# Designing a minibinder for an ABC transporter permease

The target is an ABC transporter permease from Candidatus Rokubacteria bacterium.

Target sequence: MTLLRHRTVGFLLAVAVLWGGWEAFIRLTAPGRIDPALARALGGGPVDVAVTLGFTPEEFHIRLFQTYGVVSGVRGTTVLMNRVRDEDVQRIARHYWVQRIAPR

Starting binder sequence: EELRILRILEKLERVLRKAIRKMFKEFAKMPPGGYPEFEPKLMEEFYEEIEKEVEEMPEEEREFFRALAEPFVEKLLEMAGFIFYLLR

Predicted structure:
């Protein structure tokens, strides 16, 4: 069996390693996007949050956030959300283009 | 079985190389401040590339290939989007 030496297999293994490294990176950096006051409030039930992005959200981003909670408004680069579960706060934080998640 | 697996992997490599080439082309054309459209704009093109390869496959392999290829393409686009986001 010579599959590990084949050029195609080598390419795909390299991509898989980059994928694994990327997953670790986003999970290690996600807690830094959560405001400490919000982080302390997690676990007490759904929260209302203000999610600041690095750009003005487009329709794609709004639809994505609607899977995490109730989108109540958009102010510039900030998406206002209600009733976001703490596991969904963590999911929002894993997006690299999210700058800050703060209590509101 | 071995030849079938290798054929499927070669198709996956072809899709990923095309996706990478399309990412570089869009990066070269993107105006300053254009990042929010980078990921959604390319996602449909990448799904189309997957479907082109799928049409060449026996019916029983099609869903397997989609399930295999879509996550790779989505992660490559996510990683590329991060790089482009840093450079905006």
């Amino acid at each position: 069996m010579t599959l590990l030496r084949h050029r195609t297999v080598g390419f795909l293994l390299a991509v898989a390693v980059l994928w694994g490294g990327w997953e670790a990176f986003i999970r290690l950096t996600a807690p830094g996007r959560i405001d400490p006051a919000l982080a302390r409030a997690l676990g007490g039930g759904p929260v209302d949050v203000a999610v600041t992005l690095g750009f003005t959200p487009e329709e794609f981003h709004i639809r994505l956030f609607q899977t995490y909670g109730v989108v109540s408004g958009v102010r510039g680069t900030t998406v206002l959300m209600n009733r976001v579960r703490d596991e969904d706060v963590q999911r929002i934080a894993r997006h690299y283009w999210v700058q800050r998640i703060a209590p509101r | 079985e071995e030849l079938r697996i290798l054929r499927i992997l070669e198709k996956l490599e072809r899709v990923l190389r095309k996706a990478i080439r399309k990412m570089f082309k869009e990066f070269a054309k993107m105006p300053p401040g254009g990042y929010p459209e980078f990921e959604p704009k390319l996602m449909e093109e990448f799904y189309e590339e997957i479907e082109k390869e799928v049409e060449e496959m026996p019916e029983e392999e099609r869903e397997f290939f989609r399930a295999l290829a879509e996550p790779f393409v989505e992660k490559l686009l996510e990683m590329a989007g991060f790089i482009f986001y840093l450079l905006r």

All structures and binding outcomes here are computed predictions, and none has been measured.

## Binder helices 1 and 3

What does p.Leu6Phe + p.Leu12Phe + p.Glu13Asp + p.Glu78Asp do to the starting design?

It is predicted to weaken binding greatly. Originally, binder Leu12 meets target Leu12, while Glu13 and Glu78 hydrogen-bond to target Thr8 and Trp22, respectively. Leu6 has no steady partner. Aspartates may fall short and phenylalanines may crowd the interface, but the new complex is too uncertain to tell.

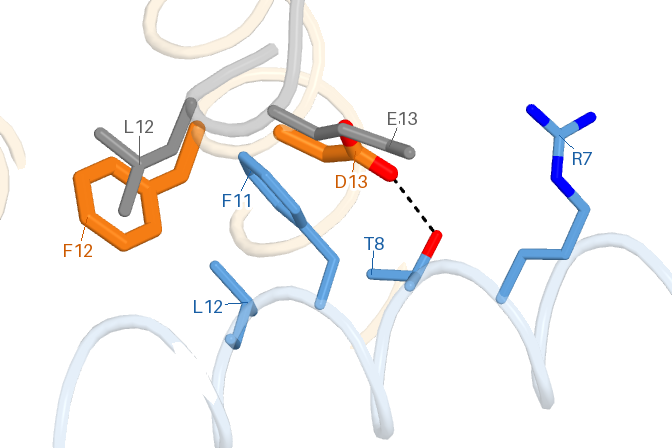
The swaps p.Glu13Asp + p.Leu12Phe near target Thr8, Phe11 and Leu12, with old side chains gray, new ones orange and target residues blue. In every panel, a dashed line is a polar contact in that particular model; the description keeps to bonds found in a majority of the models.

How does the starting design respond to p.Glu13Ile + p.Leu16Met + p.Glu78Val + p.Phe82Thr?

It becomes far less likely to bind, by the model, which cannot place it reliably. The swaps remove both hydrogen-bonding glutamates, the leucine on target Phe11, and the ring against target Trp22, Phe25 and Tyr96. Any of these could matter.

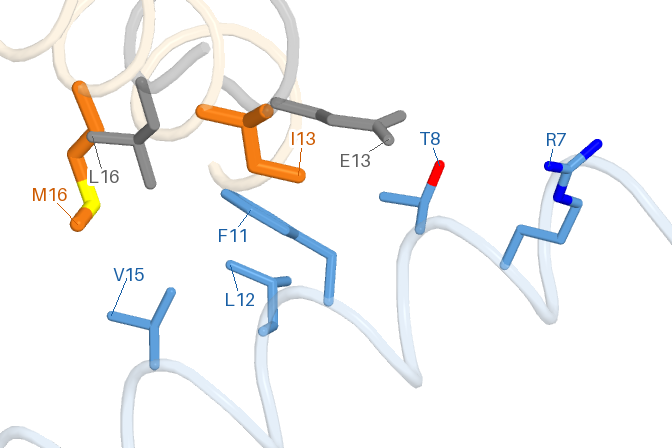
The swaps p.Glu13Ile + p.Leu16Met near target Thr8, Phe11 and Val15.

What follows from p.Lys75Ser alone?

A large predicted loss follows. In helix 3, Lys75 lies against target Trp19 and forms a salt bridge with target Glu23. Small, polar serine may be a poor partner for the tryptophan ring, though no dependable structure emerges to show the cause.

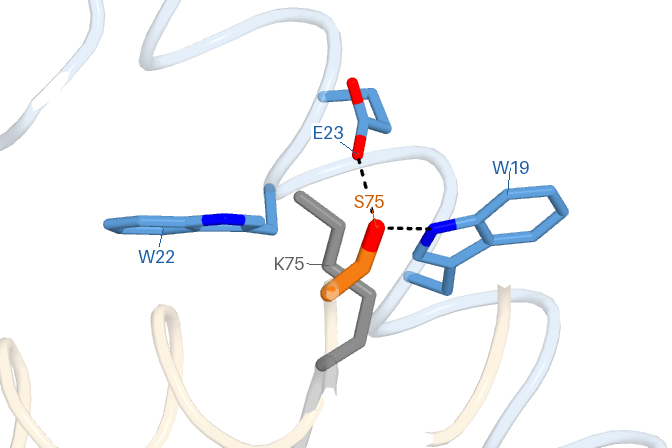
The swap p.Lys75Ser beside target Trp19, Trp22 and Glu23.

## The target's aromatic surface and first helix

How does p.Gly33Ser + p.Pro40His + p.Phe72Met + p.Glu78Gln compare with the start?

It is expected to be a stronger binder. In helix 2, where Gly33 has no steady contact, Ser33 touches target Phe55, hydrogen-bonds to target Glu58 and makes a backbone hydrogen bond with target His61. His40, Met72 and Gln78 retain contact with target Phe60, Trp19 and Trp22, respectively.

Binder Pro36 and Glu37 also settle against target Phe60, although helix 3 loses its backbone hydrogen bonds to target Tyr96. Better seating of helix 2 may explain the gain, but no swap is isolated. All four carry forward in the best design so far.

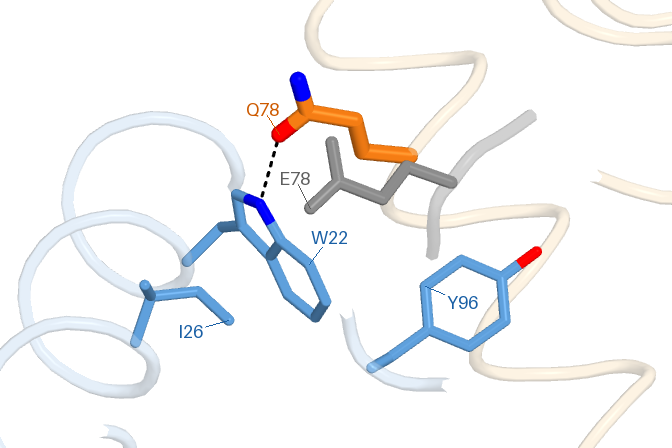
The swap p.Glu78Gln near target Trp22, Ile26 and Tyr96.

What happens when p.Glu39Arg + p.Phe82Met is added?

Binding is predicted to weaken sharply. Glu39 hydrogen-bonds to target Tyr96, whereas Arg39 finds no lasting partner. Met82 still touches target Trp22, Phe25 and Tyr96, but a flexible chain may fit these rings less well than phenylalanine does. Either swap could be responsible.

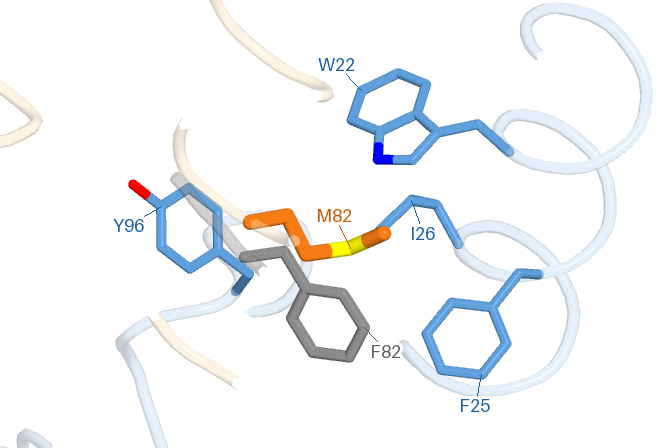
The swap p.Phe82Met among target Trp22, Phe25 and Tyr96.

How does the best design so far fare with p.Leu9Phe + p.Glu10Thr + p.Gln78Val + p.Gly81Ile?

The predicted loss is large. Beforehand, Leu9 rests on target Leu12, Glu10 meets target Thr8, Gln78 hydrogen-bonds to target Trp22 and Gly81 grazes target Tyr96. Valine cannot make that side-chain bond, and added bulk at 9 or 81 may clash, but the new contacts are unresolved.

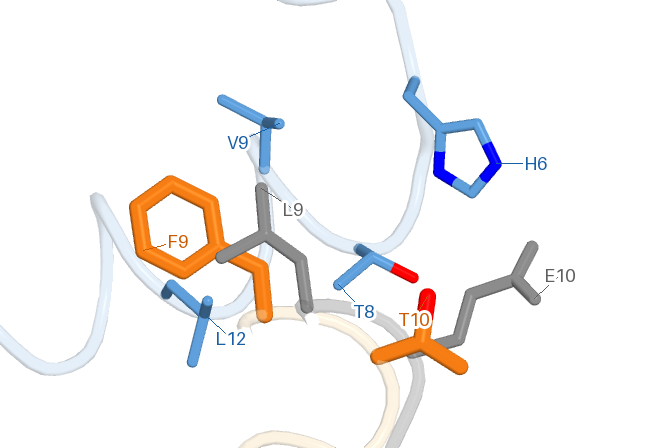
The swaps p.Leu9Phe + p.Glu10Thr near target Thr8 and Leu12.

What is the effect of p.Leu6Met + p.Phe82Ile?

This design is expected to be a much weaker binder. Binder position 6 shifts from target His6 to target Arg5 and Val9. Ile82 lacks the phenylalanine's contact with target Phe25, and binder Gln78 lets go of target Trp22. The shorter, branched isoleucine may unsettle helix 3, though its effect is not isolated.

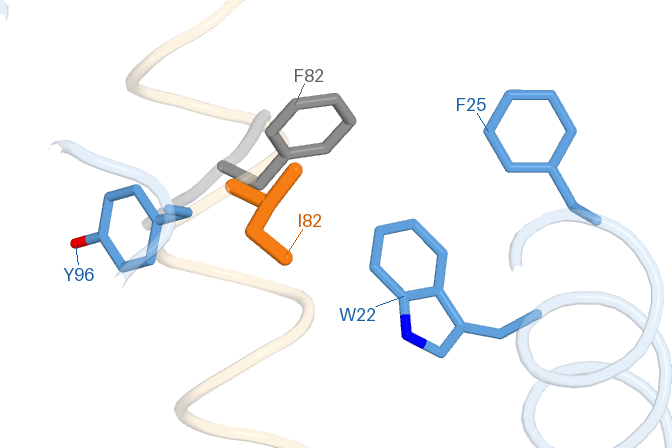
The swap p.Phe82Ile among target Trp22, Phe25 and Tyr96.

Where does p.Tyr35Ala + p.Met72Ala + p.Leu76Thr + p.Phe82Leu lead?

It leads to a large predicted loss, with no trustworthy bound arrangement. The original side chains cover target Tyr96, Trp19, Val15, Trp22 and Phe25. Every replacement is smaller, so together they probably remove too much hydrophobic packing.

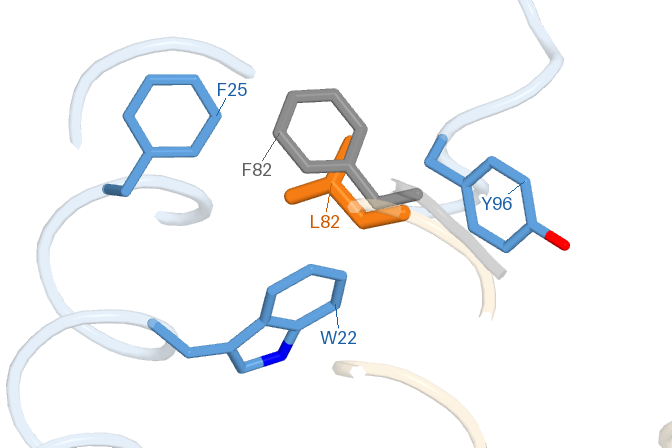
The swap p.Phe82Leu beside target Trp22, Phe25 and Tyr96.

## Around target Phe11, Leu12 and Tyr96

What does p.Glu13Pro do in helix 1?

Predicted binding stays about the same, and the swap is not kept. Glu13 forms a salt bridge with target Arg7 and a hydrogen bond with target Thr8. Proline loses these but still touches target Thr8 and Phe11, and adds target Leu12. Its nonpolar ring may offset both the lost bonds and the contacts lost at binder positions 6, 9 and 10.

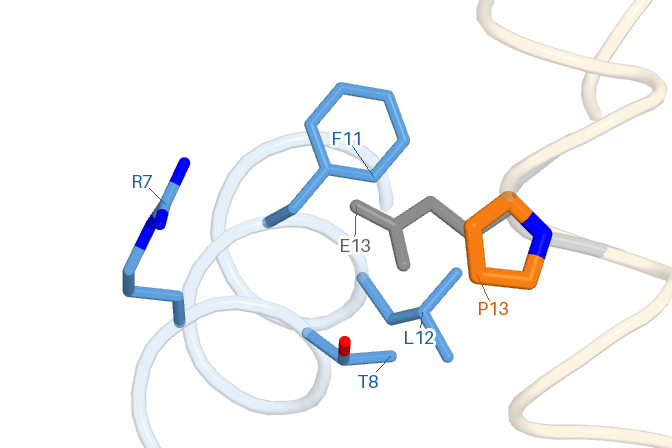
The swap p.Glu13Pro near target Arg7, Thr8, Phe11 and Leu12.

And p.Leu16Lys, one turn along?

The design is far less likely to bind, by the model. Lysine still touches target Phe11, as leucine does, but binder Leu6, Glu10 and Leu12 lose contacts. A charge in this hydrophobic seam is probably costly to bury and may shift the helix.

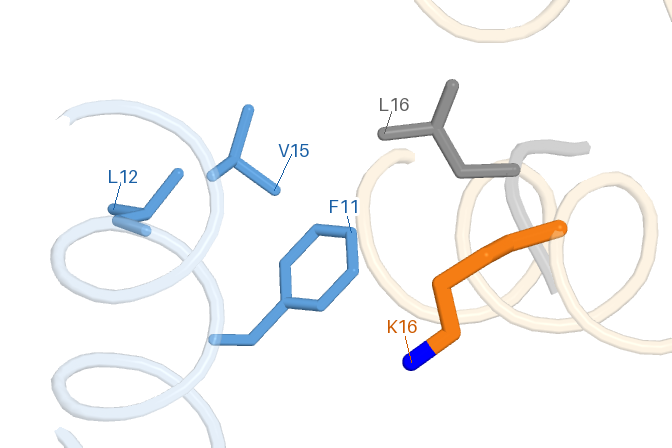
The swap p.Leu16Lys beside target Phe11, Leu12 and Val15.

How does p.Tyr85Leu affect the end of helix 3?

It is predicted to weaken binding. Tyr85 lies against target Tyr96 and Trp97, while leucine reaches only the former. The larger aromatic side chain seems better able to span them.

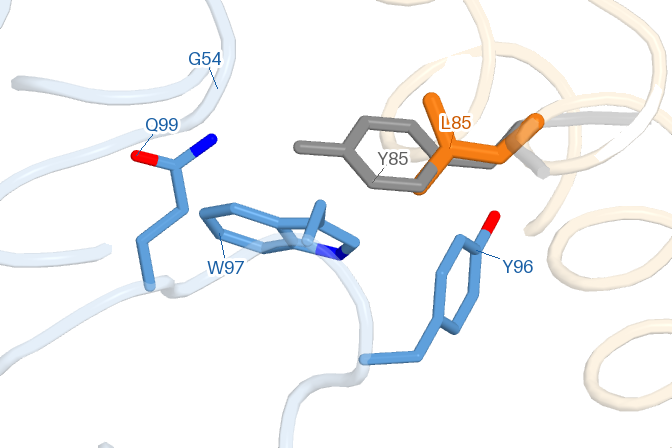
The swap p.Tyr85Leu near target Tyr96 and Trp97.

What comes of p.Glu13Pro + p.Pro36Leu + p.Leu76Glu + p.Phe82Arg?

A much weaker binder is expected. Position 36 loses target Phe55, and position 76 loses target Val15. Arg82 gains a salt bridge with target Glu23 but leaves target Trp22 and Phe25. Since Pro13 is tolerated alone, lost hydrophobic packing at the other positions is the likelier cause.

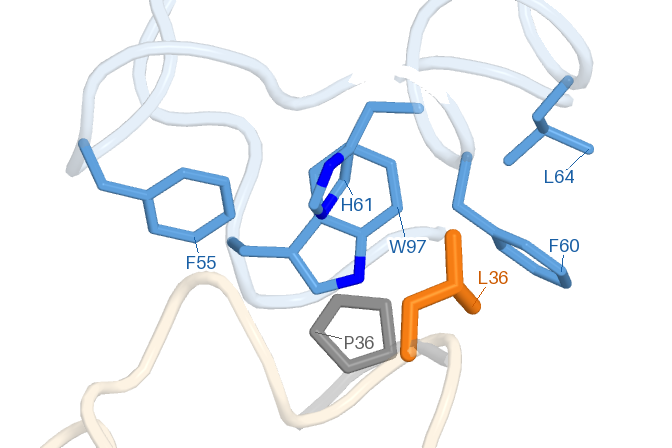
The swap p.Pro36Leu among target Phe55, Phe60, His61 and Trp97.

How does p.Glu10Tyr + p.Arg17Leu + p.Pro36Ile + p.Gln78Val fare?

It gives a predicted loss. Leu17 stays on target Phe11 and removes a positive charge near target Arg7. However, Tyr10 only brushes target Thr8, Ile36 trades target Phe55 for Tyr96, and Val78 loses the hydrogen bond to target Trp22. These costs may outweigh any relief from repulsion.

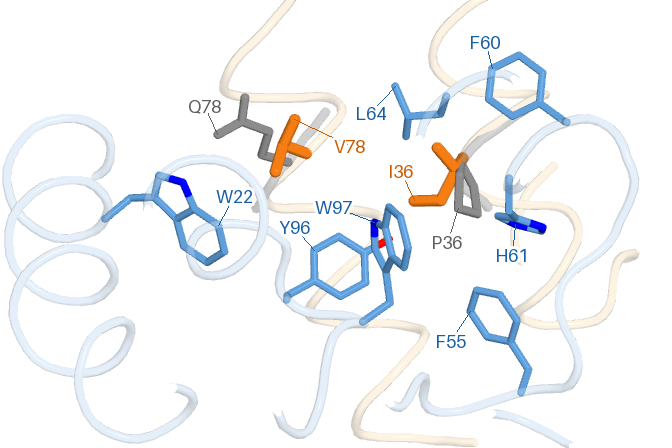
The swaps p.Pro36Ile + p.Gln78Val with target Trp22, Phe55, Phe60 and Tyr96.

What does p.Leu12Arg change?

It is predicted to weaken binding greatly. The binder's leucine sits against target Leu12, which arginine hardly touches. A charged side chain is probably a poor match for this nonpolar spot.

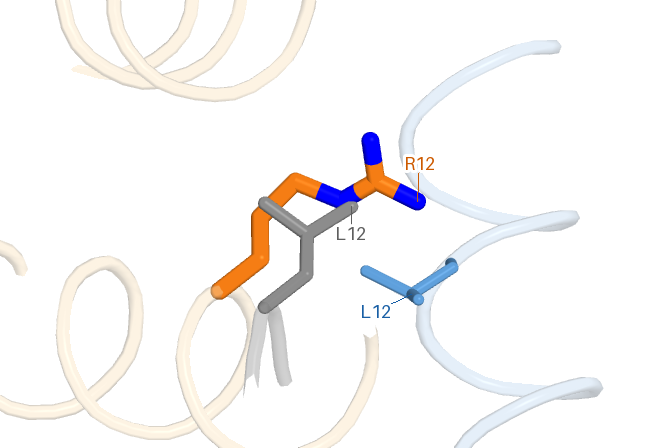
The binder swap p.Leu12Arg opposite target Leu12.

## Around target Trp19 and Trp22

What happens with p.Lys75Ala?

It is predicted to strengthen binding greatly, and it joins the best design so far. Alanine gives up the salt bridge to target Glu23 but stays against target Trp19, and binder Met72 now reaches target Ala16. A small, nonpolar, helix-favoring residue may let the helices sit closer.

The salt bridge thus appears dispensable. Serine's greater polarity and lower helix propensity could explain its opposite result, although that swap is made in the starting design.

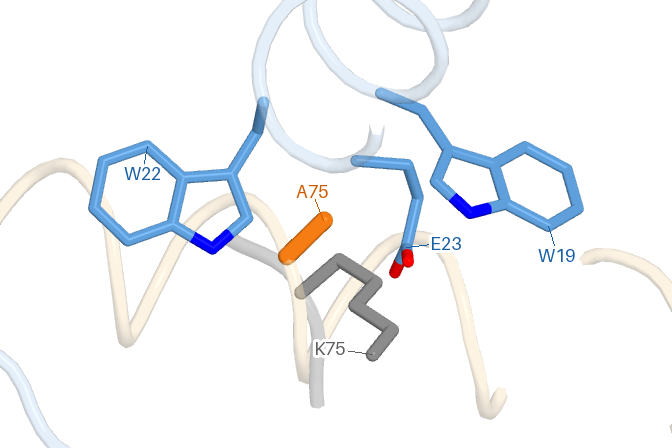
The swap p.Lys75Ala beside target Trp19, Trp22 and Glu23.

What does adding p.Met79Ile + p.Arg88Gln do?

The design becomes more likely to bind, by the model, and both swaps carry forward. Ile79 touches target Leu18 and Trp22, just as methionine does, and neither residue at 88 has a steady partner. The contacts do not explain the gain.

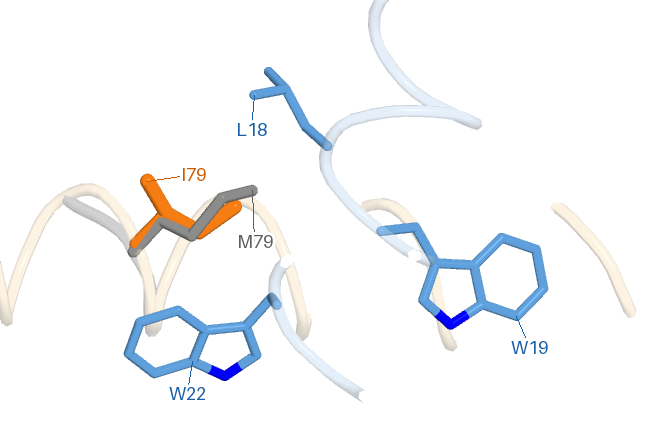
The swap p.Met79Ile near target Leu18, Trp19 and Trp22.

## Binder helices 1 and 2

How does p.Arg17Val compare with the best design so far?

Predicted binding is essentially unchanged, so Arg17 stays. Both side chains lie against target Phe11, which suggests that this contact relies on nonpolar atoms rather than charge.

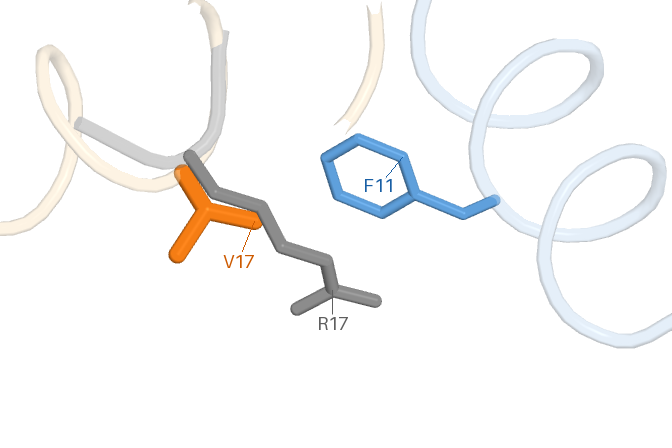
The swap p.Arg17Val beside target Phe11.

What results from p.Tyr35Leu + p.Tyr47Glu?

There is no clear predicted gain or loss, and neither swap is kept. Leu35 only grazes target Tyr96, against which Tyr35 rests, and position 47 has no steady contact either way. Regained hydrogen bonds, from binder Gln78 to target Trp22 and from the Gly81 backbone to target Tyr96, may compensate.

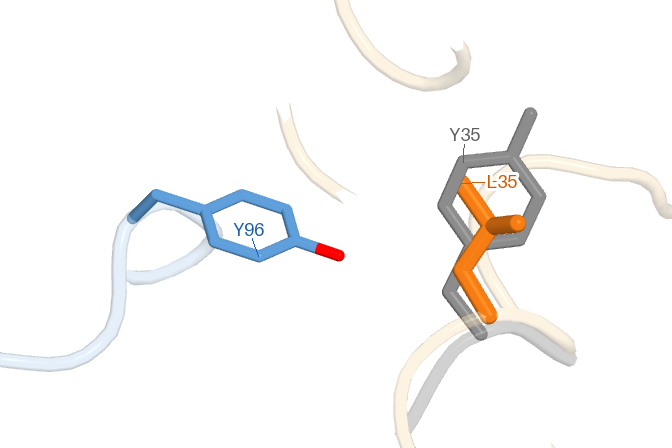
The swap p.Tyr35Leu beside target Tyr96.

## The whole interface

The best design overall carries p.Gly33Ser + p.Pro40His + p.Phe72Met + p.Lys75Ala + p.Glu78Gln + p.Met79Ile + p.Arg88Gln. It is expected to be a much stronger binder than the start, and its interface is modelled with confidence.

Final binder sequence: EELRILRILEKLERVLRKAIRKMFKEFAKMPPSGYPEFEHKLMEEFYEEIEKEVEEMPEEEREFFRALAEPMVEALLQIAGFIFYLLQ

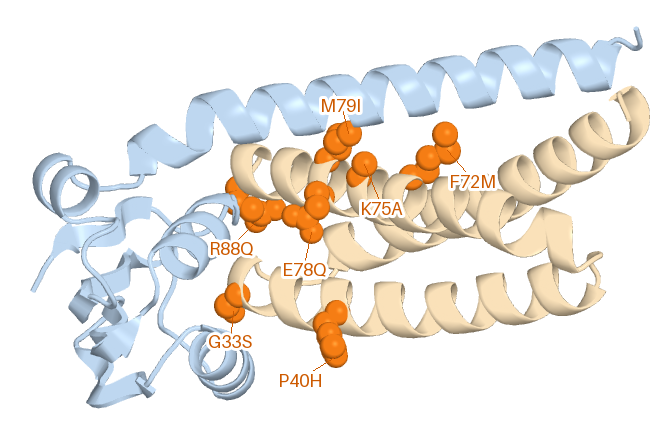
The final complex, with the target pale blue, the binder pale orange and side chains that differ from the start as orange spheres.

The predictions favor a largely hydrophobic binding face. On helix 1, they favor leucines at 12 and 16 against target Leu12, Phe11 and Val15, while position 13 tolerates proline and 17 tolerates valine. On helix 2, they favor Pro36 among target Phe55, Phe60, His61 and Trp97, flanked by hydrogen-bonding Ser33 and Glu39, though this evidence comes from combined swaps.

On helix 3, single swaps support a small, nonpolar Ala75 against target Trp19 and an aromatic Tyr85 across target Tyr96 and Trp97. Combined swaps suggest keeping hydrophobic residues at 72, 76 and 79, glutamine at 78, and Phe82 among target Trp22, Phe25 and Tyr96. The predictions argue against positive charge at binder positions 12 and 16, serine at 75, leucine at 85 and, less certainly, replacing Phe82.